Q: The target is a radical SAM core domain-containing protein from Bacteriovoracales.

Target sequence: MIPSELSWKDSFKNGLRSIEQVNQFFNISLKEMHFDNLIPLHLAYRIKEQGLDGILAKQFLPSNEEIADHQEDGLNDPIGDQNFSRPGQIIHRYKNRALFLPTTVCPVVCRYCFRKNELSNNDEIFKSDFQKTLEYFENHPEIEEIIFSGGDPLMLSNEKLESYLNSFSKIKHIKYIRLHSRTPISLPQRIDTGLTEVLKKYANTFETLSIAIHVNHKEEIDADVTAAMARLREIQSLNLLSQTVLLKGINDCPNILEDLFKKINRLGIRPYYLHHPDKVKGGMHFQLDIKAGRIIYANLRDKLPGWLIPQYVLDIPGGYGKTPLFNPEALEFSGVLINYKSQQIKL

Starting minibinder: MSEAEFEAELDAFIDQLLDDDDLMRYLQNREDLRYVYRQIRDYVAEHPDASDEELFQLVRRLFRERGYTRLNSRFIDRMVAHIRSR

Predicted complex (target, then binder):
Amino acid sequence: MIPSELSWKDSFKNGLRSIEQVNQFFNISLKEMHFDNLIPLHLAYRIKEQGLDGILAKQFLPSNEEIADHQEDGLNDPIGDQNFSRPGQIIHRYKNRALFLPTTVCPVVCRYCFRKNELSNNDEIFKSDFQKTLEYFENHPEIEEIIFSGGDPLMLSNEKLESYLNSFSKIKHIKYIRLHSRTPISLPQRIDTGLTEVLKKYANTFETLSIAIHVNHKEEIDADVTAAMARLREIQSLNLLSQTVLLKGINDCPNILEDLFKKINRLGIRPYYLHHPDKVKGGMHFQLDIKAGRIIYANLRDKLPGWLIPQYVLDIPGGYGKTPLFNPEALEFSGVLINYKSQQIKL
Amino acid sequence: MSEAEFEAELDAFIDQLLDDDDLMRYLQNREDLRYVYRQIRDYVAEHPDASDEELFQLVRRLFRERGYTRLNSRFIDRMVAHIRSR
């Protein structure tokens, strides 16, 4: 099957979702496990081409490490932001911005992500109530930025995404829109002309429209991804940022991160966040201790222009927010962080 | 019905889910989808006089037994309608 002939919907529809499908496609013998799987079909072919010991397989292919005994130290929901849920599929933790969760659909399930810990049979019905969404944002003038997240907002149809953006553009105090997406990397065929036309219109409508692209290694960027980024880059007013997760065995090396940030910069993407990995059940084998992460980050500060170095952050478990993790005065981690409300949090 | 015929029918139902942004999520666990679809298909064949409400509640019960707490009612209605159109 030739990946370039598949539509993005066909690639998603025919993606590998069961261990049986994974085993058959790759000719391997993984044990059944309780984690969700989703590998869109063209990405499955890329994994096969790169090899089962490659960077793509380590991130997207299930492995028996996910059921090893040390995984019991991980959490099913390490972020803990449900206390900030509001009517209309909104999470409002910070004063000046809120998440809008229009969909739960993702193009892929990464092995380090908490979504693989959600048994699909335990899913809550995702009920769209956009009238309540509009009422909330209209009644909260302190909110300047709407962040599309949830699943992946680029899995929305062009028509639905446009409808949401149009509605939000009528709220005077909303100045910034940010889309969190892994789709440009995992399903680059999604970046079609219809989508770029919508993005172009609204990048000129809001004060800023950004896409924060989740990318972890330069080997995730092939010819199709490069072409997709070129299409996005033609939109001069569109802001392209990156989010990268520090992952043991993937990119836990200063040279690898240097190469990544230089490569995405050549594609018009500015490094924005480097996330310390969440302690996710089934993903603990990607974990680093904080001292190790600080050492890696300190080396990056010496290797790159300052504006190519993302902010190194941790989402503090328990809903305490995202906070800078690097301490220039101490590489050792004291066990205490200061969050955005100046609270001292013991980890 | 042959396994090939069942898979084709289910595939056509999946295409309907792909065309609805709110329903695409139900492709996430295809094994649960296949299981429940087969149970309802078999039930309709044996109880052609079952009401749509009866089928709706059966779909909901079968998914609940597999750990789902809530389902989009339009997803259930689509499944029932698709099965009855066969």

A: All structures and binding effects here are predictions, not measurements, and may be mistaken.

Q: How does asparagine in place of the binder's Gln28 look for binding?

A: Poor; predicted binding deteriorates sharply. Gln28, in helix 2, only grazes the target's Arg17, Asn37 and Thr104, yet with the shorter amide the binder has no reliable placement. Such light contacts don't explain so large a loss. The starting design remains the parent sequence.

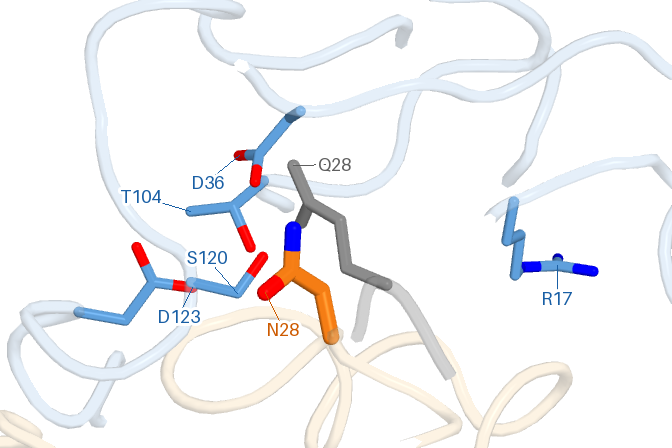
Asparagine (orange) in place of Gln28 (gray), overlaid on the parent's pose, with target residues including Arg17 and Thr104 in blue. In every panel, a dashed line is a polar contact in that particular model; the text follows the consensus of the predictions, so the two can differ.

Q: Were the binder to carry methionine in place of Leu18, how would it fare relative to the parent sequence?

A: Likely worse, so leucine stays. Leu18, in helix 1, rests against the target's Phe12 and Lys13, and the mutant finds no convincing binding position. A flexible methionine may anchor this version of the interface less well than a branched leucine.

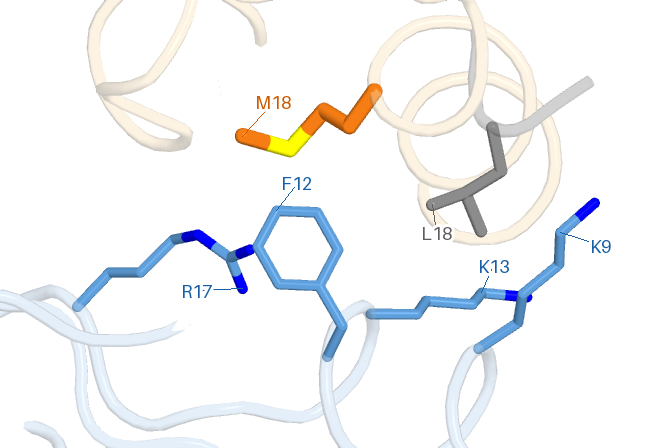
Methionine in place of Leu18, overlaid on the parent's pose, with the target's Phe12 and Lys13.

Q: Would you expect tyrosine in place of Arg30 to help this binder engage the target?

A: Yes, it should help. Arg30, in helix 3, hydrogen-bonds to the backbone of the target's Lys13, whereas tyrosine lies against the target's Arg17. A neutral aromatic ring plausibly suits this basic patch better than another positive charge. This mutant becomes the parent sequence.

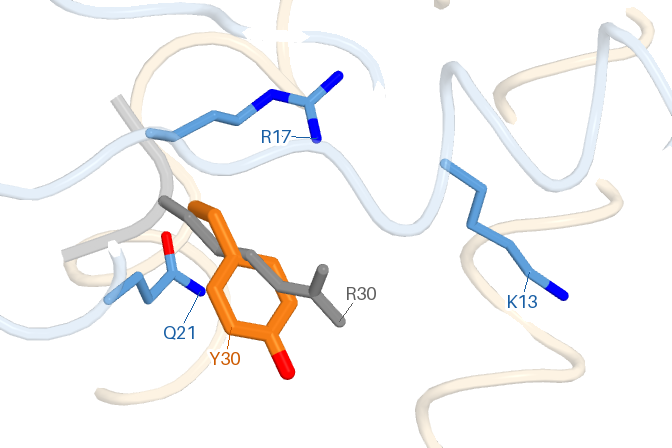
Tyrosine in place of Arg30, with the target's Lys13, Arg17 and Gln21.

Q: How does glutamate in place of the binder's Gln28 look?

A: Poor; modelled binding weakens, and the change is dropped. In the current parent, Gln28 hydrogen-bonds to the target's backbone at Asn37, while glutamate bonds to it at Val105. The new bond may not repay the cost of bringing a charge into the interface.

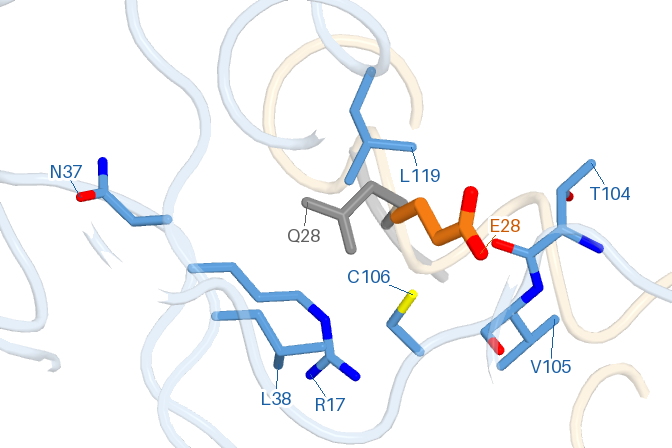
Glutamate in place of Gln28, with the target's Asn37 and Val105.

Q: With isoleucine in place of Leu71, how would the binder fare?

A: Likely on par with the parent sequence, which is retained. This loop leucine only brushes the target's Ile125, and isoleucine makes no lasting contact, so little seems to be at stake.

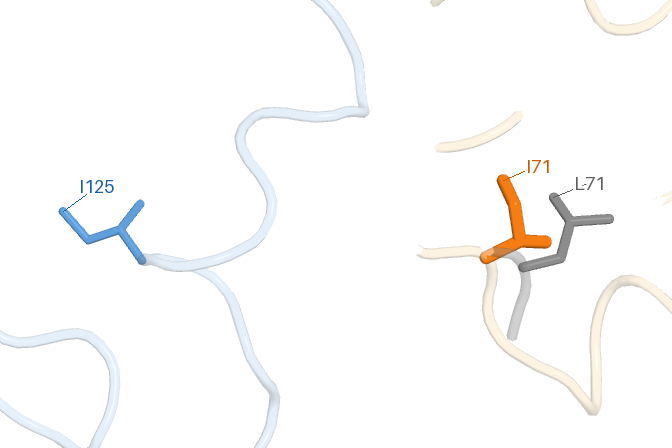
Isoleucine in place of Leu71, with the target's Ile125.

Q: Should I expect serine in place of the binder's Gln28 to leave binding intact, or change it?

A: Change it, for the worse, according to the prediction. The hydrogen bond to the target's Asn37 backbone disappears, leaving faint contact with its Arg17 and Leu119. Serine is probably too short to reach that backbone, and the parent keeps glutamine.

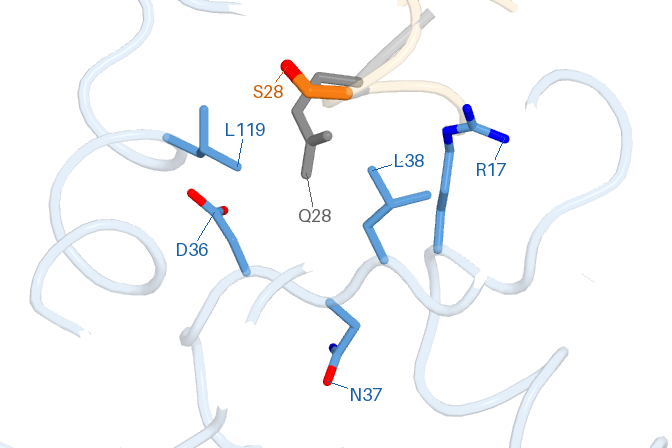
Serine in place of Gln28, with the target's Arg17, Asn37 and Leu119.

Q: And how does tryptophan in place of Gln28 look?

A: Poor; computed binding declines, so the parent sequence stands. The large ring settles against the target's Leu38, Cys106 and Val109 but gives up the bond to Asn37. Added hydrophobic contact apparently cannot replace a well-placed polar group here.

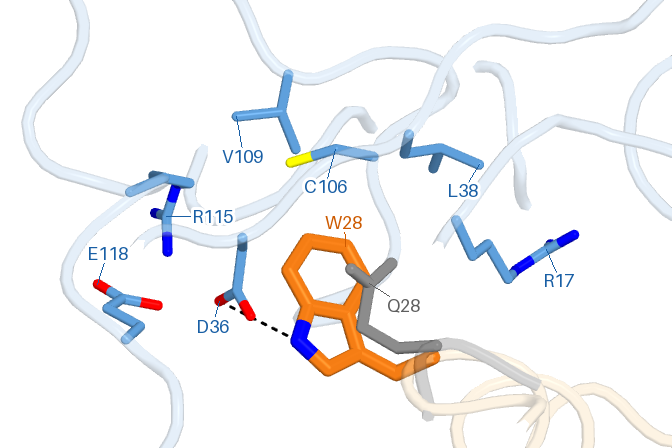
Tryptophan in place of Gln28, with the target's Leu38, Cys106 and Val109.

Q: Were the binder to carry histidine in place of Asn29, how would it compare?

A: Likely better than the parent sequence, and His29 is carried forward. Either residue, in the loop after helix 2, only skims the target's Leu119 and Asn122, so local contacts don't explain the gain. Elsewhere, the backbone of the binder's Thr69 gains a hydrogen bond to the target's Asp123, and the binder's Arg70 no longer sits near the like charge of the target's Lys127. The benefit may be indirect.

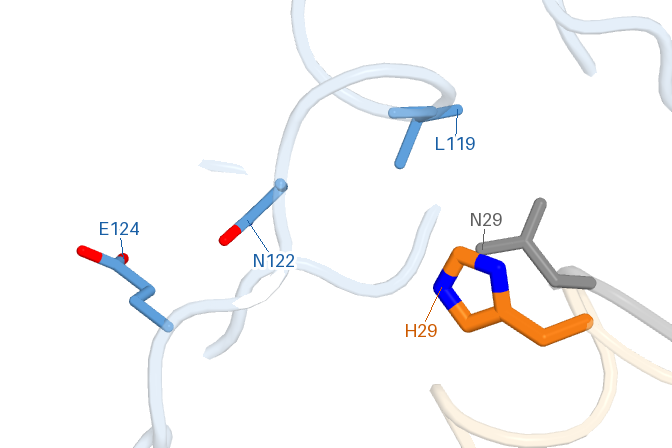
Histidine in place of Asn29, with the target's Leu119, Asn122 and Glu124.

Q: Would you expect glycine in place of Asp19, asparagine in place of Asp21, phenylalanine in place of Leu27 and lysine in place of Arg70, all together, to help this binder?

A: No, they should severely hinder engagement, and none is kept. No dependable complex is predicted. In the parent, Asp19 forms a salt bridge with the target's Lys9, and Asp21 hydrogen-bonds to the target's Ser157 beside Leu156 and Lys160. Leu27 sits against the target's Phe12 and Arg17, and Arg70 against its Glu124 and Ile125. Removing acids near lysines could be costly, as could enlarging Leu27, but no single change can be blamed.

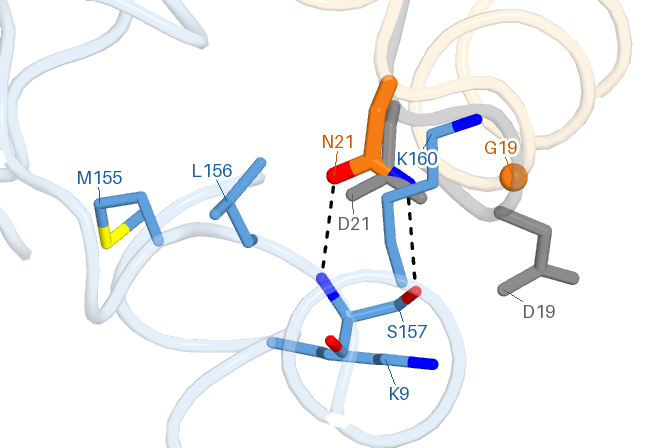
Asparagine in place of Asp21 and glycine in place of Asp19, with the target's Lys9, Ser157 and Lys160.

Q: How does a mutant look with serine in place of Asp11, glutamine in place of Arg25, asparagine in place of Gln28 and arginine in place of Tyr68?

A: Promising: predicted binding improves, making this the parent sequence. In helix 1, Ser11 replaces a salt bridge to the target's Lys13 with hydrogen bonds. In helix 2, Gln25 loses arginine's bond to the target's Glu124 backbone, but bonds to both backbone and side chain of its Thr104 and nestles against its Val105, Ile125 and Phe126. Asn28 leaves the target's Arg17 and Asn37 to bond with Thr104 and contact Leu119. In the binder's loop, Tyr68 hardly reaches the target's Asp123, whereas Arg68 bonds to the target's backbone at Ser120 and Asn122.

The binder's Tyr26 and His29 also gain contacts, while its Asp21 loses touch with the target's Leu156. Asn28 alone is harmful in the starting design, so its effect probably depends on its neighbours. The credit belongs to the whole set.

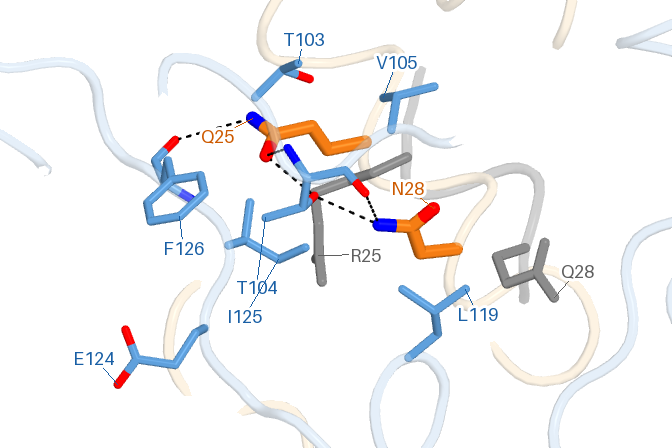
Glutamine in place of Arg25 and asparagine in place of Gln28, with the target's Thr104, Val105, Leu119 and Ile125.

Q: Were this new parent to carry methionine in place of Leu18, how would it fare?

A: Likely about the same, so Leu18 stays. Methionine preserves the contacts with the target's Phe12 and Lys13 and also reaches its Lys9. The same change hurts the starting design; perhaps an interface better supported elsewhere can tolerate it.

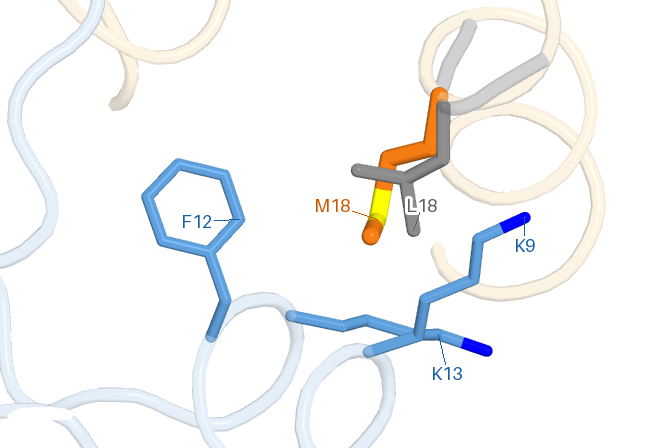
Methionine in place of Leu18, with the target's Lys9, Phe12 and Lys13.

Q: Should I expect histidine in place of the binder's Tyr26 to leave binding intact, or change it?

A: Leave it intact, by prediction. Either ring leans from helix 2 onto the target's Ile125, which may be all this position needs, although the binder's Leu27 loses contact with the target's Phe12. The parent keeps tyrosine.

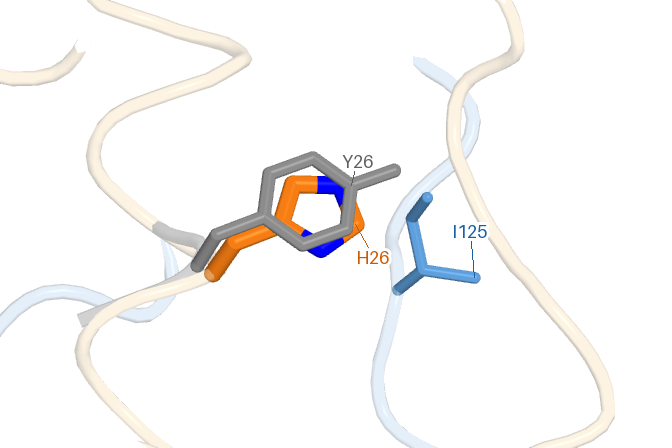
Histidine in place of Tyr26, with the target's Ile125.

Q: How does alanine in place of the binder's Glu9 look?

A: Unremarkable, with computed binding essentially unchanged. Neither residue at this helix 1 position consistently touches the target, which probably explains the indifference. The change is not adopted.

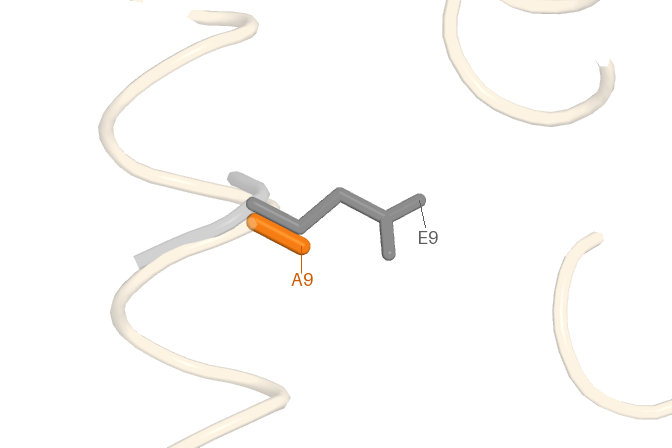
Alanine in place of Glu9, with no target residue near enough to draw.

Q: Were the binder to carry aspartate in place of Leu27, how would it fare?

A: Likely far worse than the parent sequence, so leucine remains. Leu27, in helix 2, presses against the target's Phe12, and the mutant cannot be placed with confidence. A short, charged side chain presumably forfeits that hydrophobic contact and is costly to bury beside the ring.

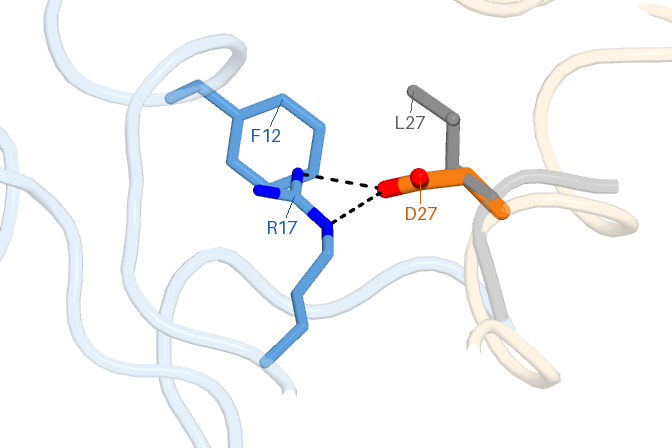
Aspartate in place of Leu27, with the target's Phe12 and Arg17.

Q: Which design comes out best overall?

A: The one carrying Ser11, Gln25, Asn28, His29, Tyr30 and Arg68. It is predicted to bind far better than the start, with a confidently modelled interface.

Its sequence: MSEAEFEAELSAFIDQLLDDDDLMQYLNHYEDLRYVYRQIRDYVAEHPDASDEELFQLVRRLFRERGRTRLNSRFIDRMVAHIRSR

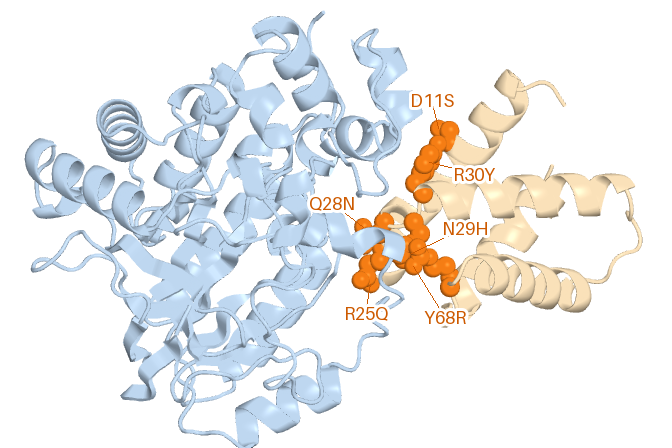
The whole final complex, with the target pale blue, the binder pale orange and side chains that differ from the start as orange spheres.

Q: What does this target want from a binder?

A: The predictions favor hydrophobic side chains at binder positions 18, 24 and 27, around the target's Phe12. Acidic Asp15, Asp19 and Asp21 face the target's Lys13, Lys9 and Lys160 respectively, though none is tested alone. Beside the target's Arg17, tyrosine is preferred to arginine at binder position 30.

They also favor histidine at binder position 29 and, as a group, Gln25 and Asn28 offering neutral amides to the target's Thr104, Arg68 bonding to the target's backbone and Ser11 bonding to its Lys13. Binder positions 9, 26 and 71 tolerate the changes tried. The things to avoid are aspartate at 27, the combined changes at 19, 21, 27 and 70, and changing Gln28 on its own, where every replacement tried lowers predicted binding.